A binder at this site has to cover a stretch of helical surface rich in leucine, isoleucine and methionine while also accommodating the lysines, aspartates and glutamates scattered among them. The target is the SXP/RAL-2 family protein Ani s 5-like cation-binding domain-containing protein from Caenorhabditis.

Target sequence, possibly a single domain of the protein: MINILLVDNFLISFKRMPEKKEELLAAGLSSEAADGIIRIGEEAEEKAARIGQPKNVLDAIGRIGTLLKDLDTFIKTQSKQDQEAFKKVMEKKKAEMEAAAKK

The starting design is an 81-residue minibinder that meets the target mainly through helices 1 and 3: SPPPTFDQFMHEILLKLLTMALEGLIRRLRREPEPISRRQRRLIREARRTLRELERAIENEAPNAFDIAMRAVDILQQLNN

Predicted structure:
Amino acid sequence: MINILLVDNFLISFKRMPEKKEELLAAGLSSEAADGIIRIGEEAEEKAARIGQPKNVLDAIGRIGTLLKDLDTFIKTQSKQDQEAFKKVMEKKKAEMEAAAKK
Amino acid sequence: SPPPTFDQFMHEILLKLLTMALEGLIRRLRREPEPISRRQRRLIREARRTLRELERAIENEAPNAFDIAMRAVDILQQLNN
Repeated sequence: MINILLVDNFLISFKRMPEKKEELLAAGLSSEAADGIIRIGEEAEEKAARIGQPKNVLDAIGRIGTLLKDLDTFIKTQSKQDQEAFKKVMEKKKAEMEAAAKK
Repeated sequence: SPPPTFDQFMHEILLKLLTMALEGLIRRLRREPEPISRRQRRLIREARRTLRELERAIENEAPNAFDIAMRAVDILQQLNN
């Protein structure tokens, strides 16, 4: 089964950035790194508003790929502690995606 | 097993999503009354080859892994047309 819901849930998670800052800080990210991660998510959301909904699941996967590349580029400019904390955030996101797919 | 590097983890998410998308497209094509065309079979082979290349790039921590993933997206979009 194609996991279109998993893709949509991943994108929605980044759209709720205010709730995510507390979660990012709790994972050990600095406020500066958390703000950068949130800004990247907001920029992706603003672009999505301009270009509209994904045409299909593959378009959505491509947008996820671009978002992940932007996050990777940004987090590599941050401290090693921030990089490790972000890895924990992404591991949690993966686990949430896998749990949602089992429904 | 040892935890993946940050780059490997992010690329593994894309690899998983693209693999699932390919399998879903193949299942959909098999449900259709028309047989899978020569073009479609070629694109399936290309997609599989590209995903194996992505897997190797992740293992080798190659800097072009995101580019390979985006090539796979393009191939799957052509298959979906």

Every structure and outcome here comes from a model that predicts structures, and none from a binding measurement. Each trial makes one substitution in the incumbent, the best design so far, and is judged against it.

Trial 1 makes D7T in helix 1, where the aspartate forms a salt bridge with target K76 but also lies near the negative charge of target D72. By the model, the variant is more likely to bind, and it becomes the incumbent. The threonine rests against D72 and hydrogen-bonds to both target residues. A neutral hydroxyl probably suits this mixed-charge spot because it keeps polar contact without the repulsion.

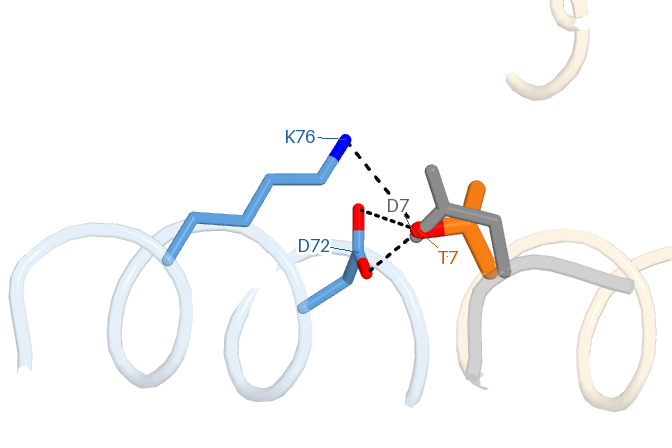
D7T beside target D72 and K76, with the old side chain in gray, the new one in orange and the target's residues in blue. In every panel, a dashed line is a polar contact in that particular model; a bond that most other predictions lack is treated as absent in the text.

Trial 2 makes F6V in helix 1, replacing a ring that contacts target D72, I75, F86, K87 and M90. The model finds this design more likely to bind, so V6 is carried forward. The valine keeps only F86 and K87. Binder M10 gains contact with target D72, while binder T7 loses its hydrogen bond to target K76 and binder D67 its salt bridge to target K69. The contacts do not readily explain the gain, though the ring may have been crowded.

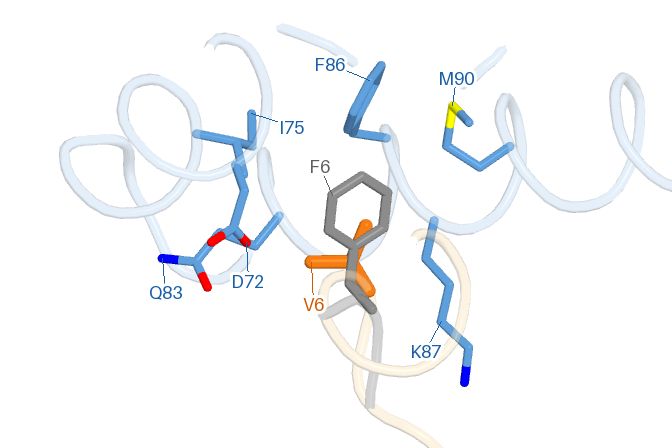
F6V among target D72, I75, F86, K87 and M90.

In trial 3, L18F changes a helix 1 leucine that lies against target I61. The result is far less likely to bind, by the model, and is set aside. The phenylalanine still touches I61, and binder D67 again pairs with target K69. The position may simply have too little room for a rigid ring.

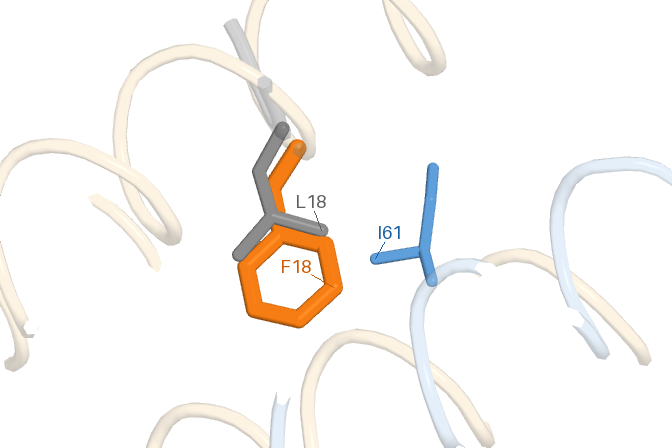
L18F next to target I61.

Trial 4 tests L14F, one helical turn away, where the leucine contacts target I64, G65 and L68. The model rates the variant about as likely to bind, and the incumbent stays. The ring keeps G65 and trades I64 and L68 for target I61, plausibly an even exchange of nonpolar surface.

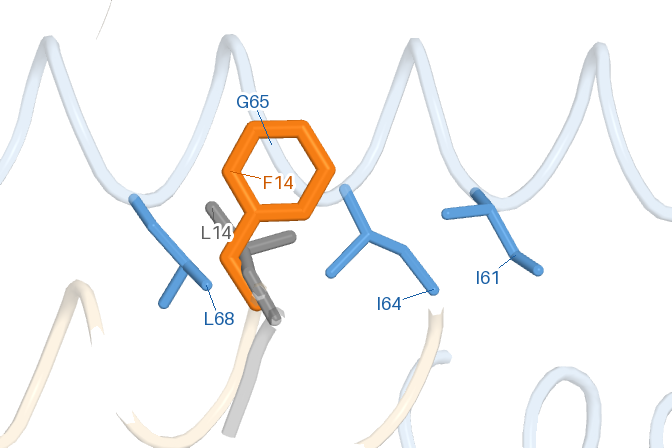
L14F with target I61, I64, G65 and L68.

Trial 5 makes I13Q at a helix 1 isoleucine touching target F10 and K94. Binding becomes far less likely in the model. The glutamine keeps K94 but loses F10, and binder M10 and L14 shed nonpolar contacts as well. A polar amide is probably a poor partner for the target's aromatic ring, and the disturbance seems to spread along the helix.

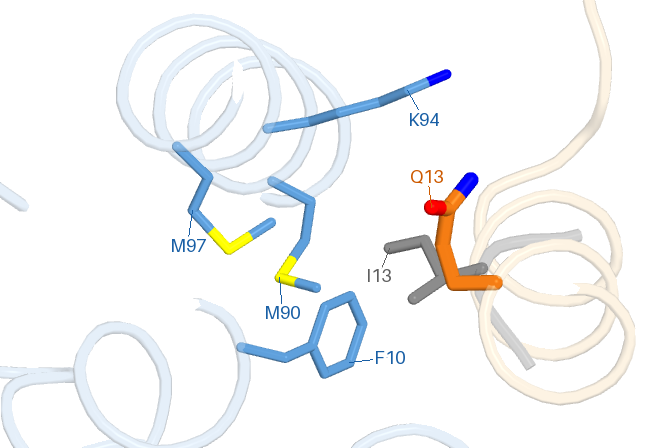
I13Q near target F10, M90, K94 and M97.

In trial 6, M10A shortens a helix 1 methionine that reaches target L68, L71 and D72. This design is predicted to be far less likely to bind. The alanine touches only L68, and binder L14 loses target I64. In this incumbent, the surrounding residues apparently cannot make up for the lost packing.

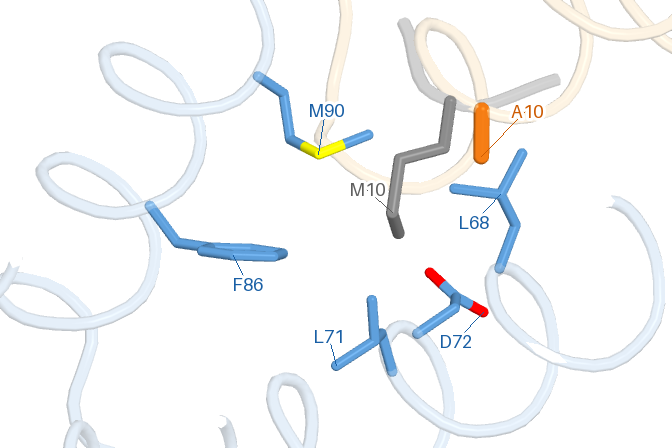
M10A with target L68, L71, D72, F86 and M90.

Trial 7 makes L76K in helix 3, where the leucine sits against target L58. By the model, the variant is far less likely to bind. The lysine still meets L58, but binder N80 no longer does. A likely cost is placing a charged group, which prefers water, beside a nonpolar side chain.

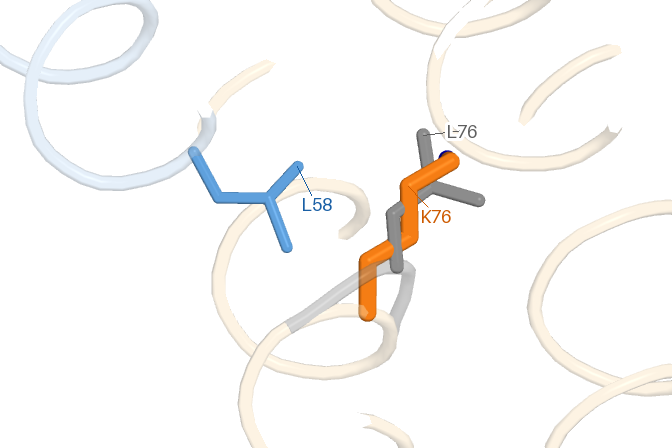
L76K beside target L58.

Trial 8 tries L18Y, again replacing the leucine that rests on target I61. The model judges it far less likely to bind. The tyrosine finds no stable contact with the target, although the salt bridge from binder D67 to target K69 returns. Together with L18F, this suggests that aromatic bulk fits badly here.

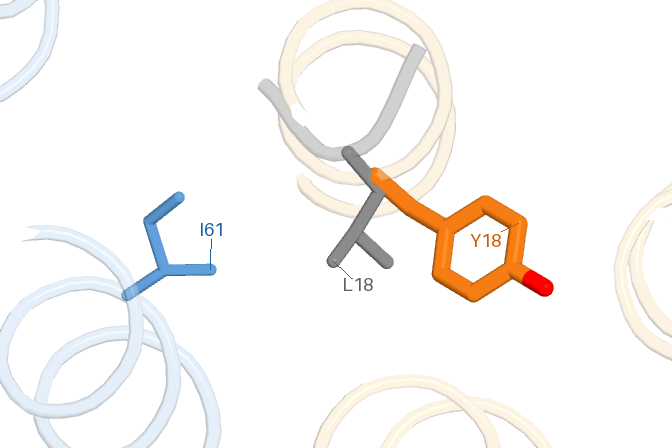
L18Y next to target I61.

In trial 9, T7R replaces the threonine that touches and hydrogen-bonds to target D72. The predicted likelihood of binding falls sharply, and T7 stays. The arginine forms a salt bridge with D72 but comes close to the positive charge of target K76, and binder L17 loses target I64. This mirrors the original aspartate: either charge probably meets repulsion from one of the two target residues.

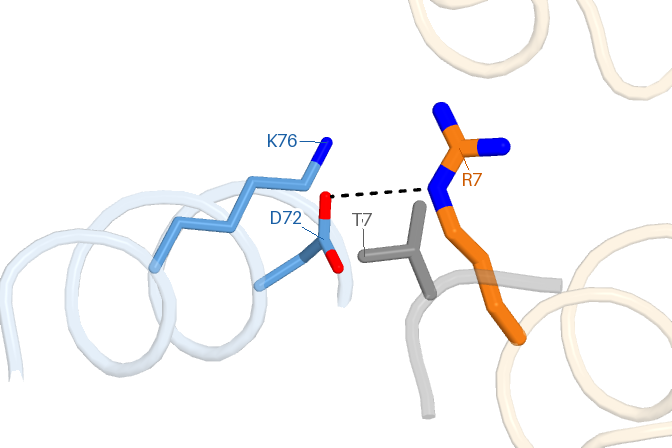
T7R with target D72 and K76.

Trial 10 makes G24R farther along helix 1, where the glycine only grazes target M1. The variant is less likely to bind, according to the model. The arginine merely brushes target I2, so the contacts offer no clear explanation.

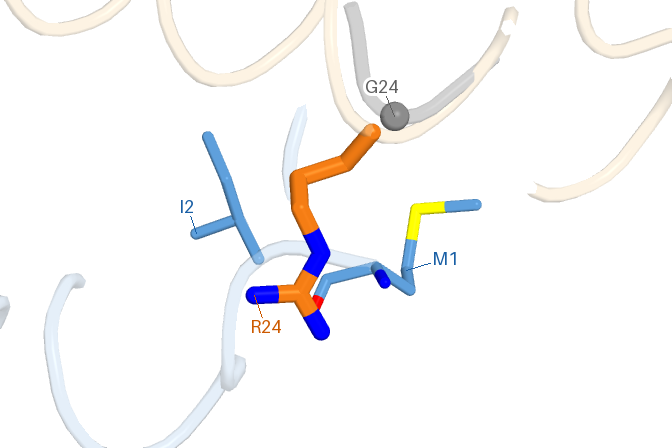
G24R near target M1 and I2.

Trial 11 tests V73H at a helix 3 valine lying over target G62. The modelled chance of binding is essentially unchanged, and the valine is kept. The histidine contacts target L58 and G62 and hydrogen-bonds to the L58 backbone, while binder L14 loses target I64 and L68. The gains and losses may cancel.

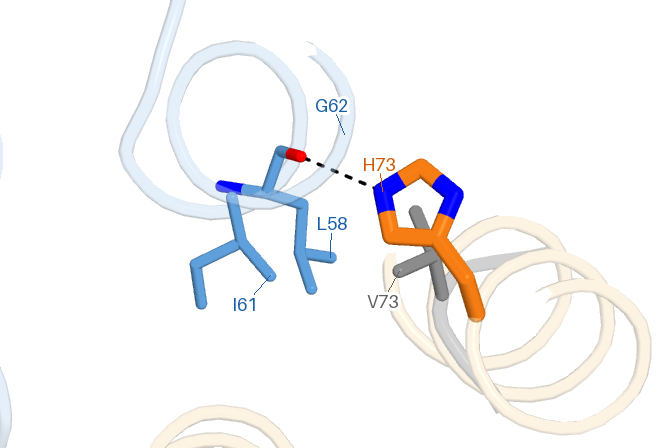
V73H with target L58, I61 and G62.

In trial 12, L17A trims a helix 1 leucine that spans target I61, I64 and M97. The model makes this design far less likely to bind. The alanine holds only I61, although binder M70 picks up target G62. The leucine's reach probably matters because it ties together nonpolar residues from separate parts of the target chain.

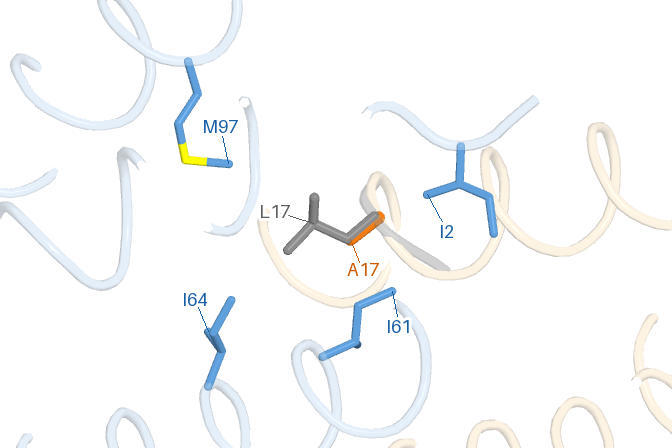
L17A among target I2, I61, I64 and M97.

Trial 13 makes G24W at the glycine that skims target M1. By the model, binding is about as likely as before, so the incumbent stands. The tryptophan lies against target I4. Given the arginine result, this edge of the site seems to accept nonpolar bulk more readily than positive charge, without rewarding it.

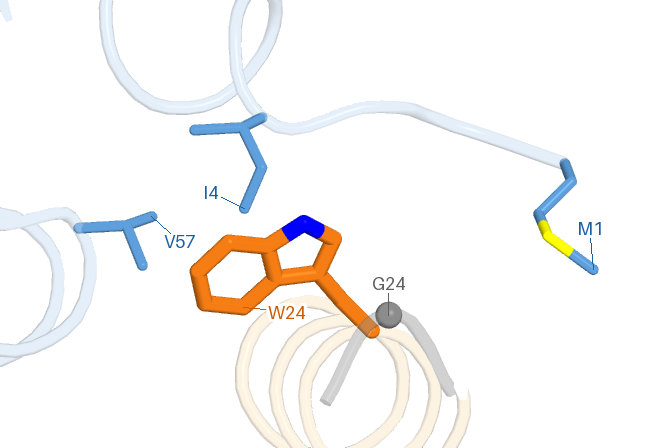
G24W near target M1, I4 and V57.

Trial 14 makes F9V in helix 1, where the ring contacts target M90, E91 and K94. The variant is far more likely to bind, by the model, and becomes the incumbent. The valine touches target K87, M90 and E91, and binder E12 now forms a salt bridge with K94. Binder K16 gains target M97 while losing its salt bridge to target E98, and binder M20 reaches target A101. The smaller side chain may let helix 1 settle more favorably along its length.

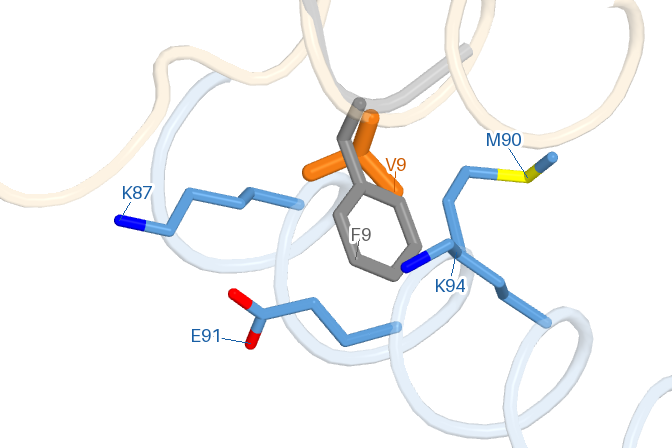
F9V with target K87, M90, E91 and K94.

Trial 15 applies M10A to this new incumbent, in which the methionine contacts target L68, L71, D72, F86 and M90. The model finds the two designs about equally likely to bind, and M10 is retained. The alanine again touches only L68, and binder D67 pairs with target K69. The incumbents in trials 6 and 15 differ only by F9V, so the fit gained with V9 may make the interface less dependent on the methionine.

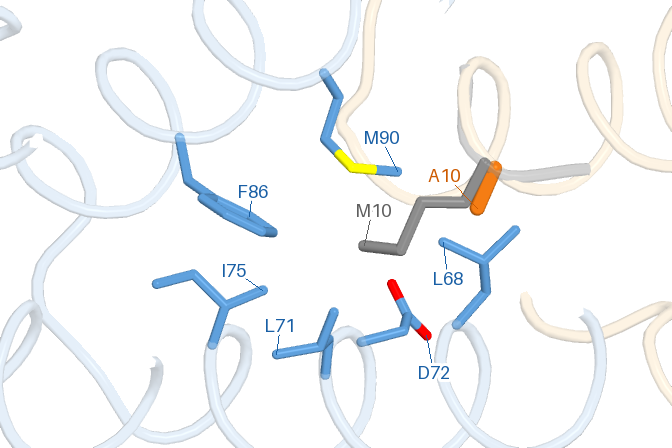
M10A among target L68, L71, D72, I75, F86 and M90.

In trial 16, Q77R changes a helix 3 glutamine that leans on target L58. The predicted likelihood of binding hardly moves, and the substitution is not kept. The arginine maintains that contact and adds a salt bridge to target D59, while binder D67 bridges to target K69. These ion pairs may only just repay the cost of drawing their charges away from water.

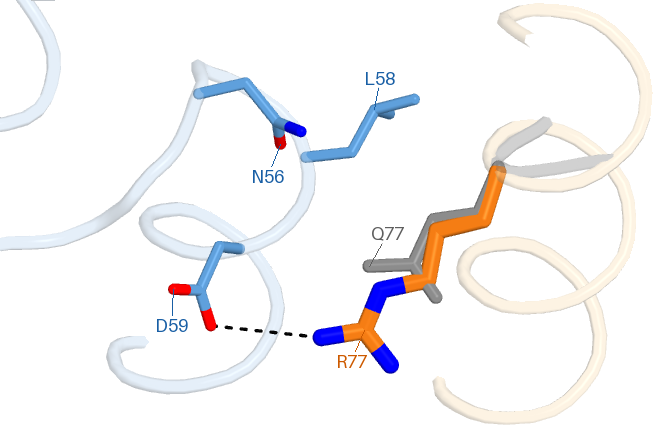
Q77R near target N56, L58 and D59.

Trial 17 tries V73N at the valine over target G62. The design is about as likely to bind as the incumbent, by the model, and does not replace it. The asparagine gives up G62 for a hydrogen bond to the backbone of target L58. As with histidine, that bond appears to bring no net benefit.

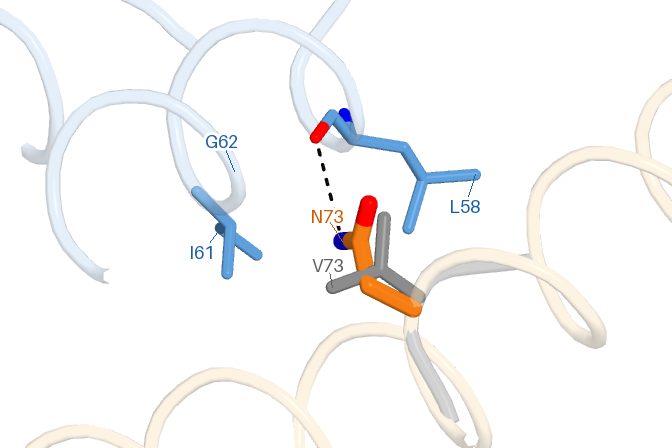
V73N with target L58, I61 and G62.

Trial 18 makes L18V, shortening the leucine that meets target I61. The model sees little change in how likely binding is, and L18 remains. The valine scarcely reaches I61, binder M10 loses target F86, and binder V73 loses target G62. A smaller aliphatic residue seems easier to accommodate than a ring, although the rings were tested without V9, so the comparison is imperfect.

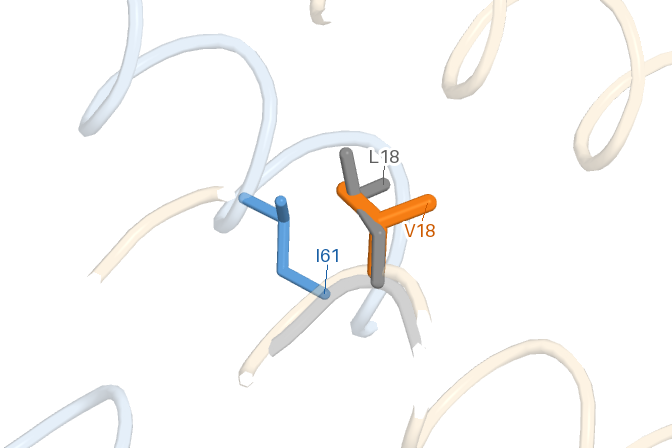
L18V next to target I61.

In trial 19, L25I alters a helix 1 leucine in only glancing contact with target L58. Binding is about equally likely in the model, and the incumbent is unchanged. The isoleucine touches L58 just as lightly, so the branching of this peripheral side chain probably matters little.

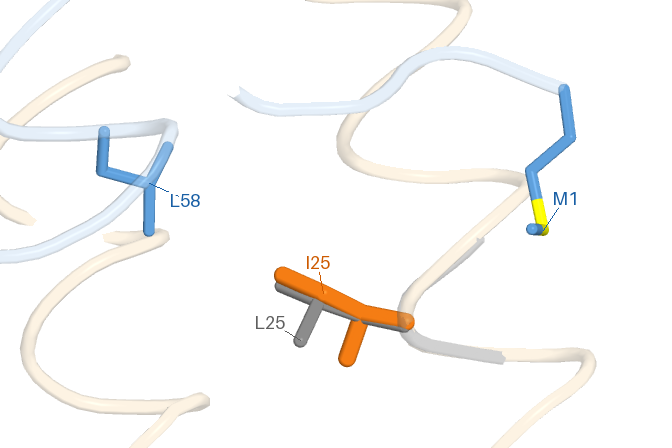
L25I near target M1 and L58.

The best design overall is F6V+D7T+F9V, which by the model is far more likely to bind than the start and has a confidently predicted interface.

Its sequence is: SPPPTVTQVMHEILLKLLTMALEGLIRRLRREPEPISRRQRRLIREARRTLRELERAIENEAPNAFDIAMRAVDILQQLNN

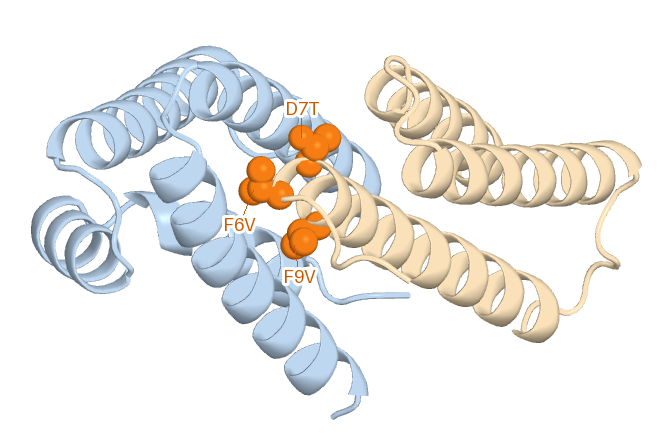
The whole final complex, with the target in pale blue, the binder in pale orange and the side chains of F6V+D7T+F9V as orange spheres.

The predictions favor a binder that lays aliphatic side chains along the target's nonpolar surface. In helix 1, binder I13 covers target F10, and binder L17 spans target I61, I64 and M97. In helix 3, binder L76 covers target L58. Binder M10 adds a long nonpolar contact around target L68 and L71, which matters greatly alongside F9 and little alongside V9. Near the start of helix 1, the model prefers valine to phenylalanine at position 6 and especially at position 9. At position 7 it favors neutral, hydrogen-bonding threonine beside the opposite charges of target D72 and K76.

The predictions argue against either charge at binder position 7, a polar amide at 13, truncation at 17, an aromatic ring at 18, and positive charge at 24 or 76. Positions 14, 25, 73 and 77 tolerate the substitutions tried, but extra hydrogen bonds or salt bridges from helix 3 bring no predicted advantage over the packing already there.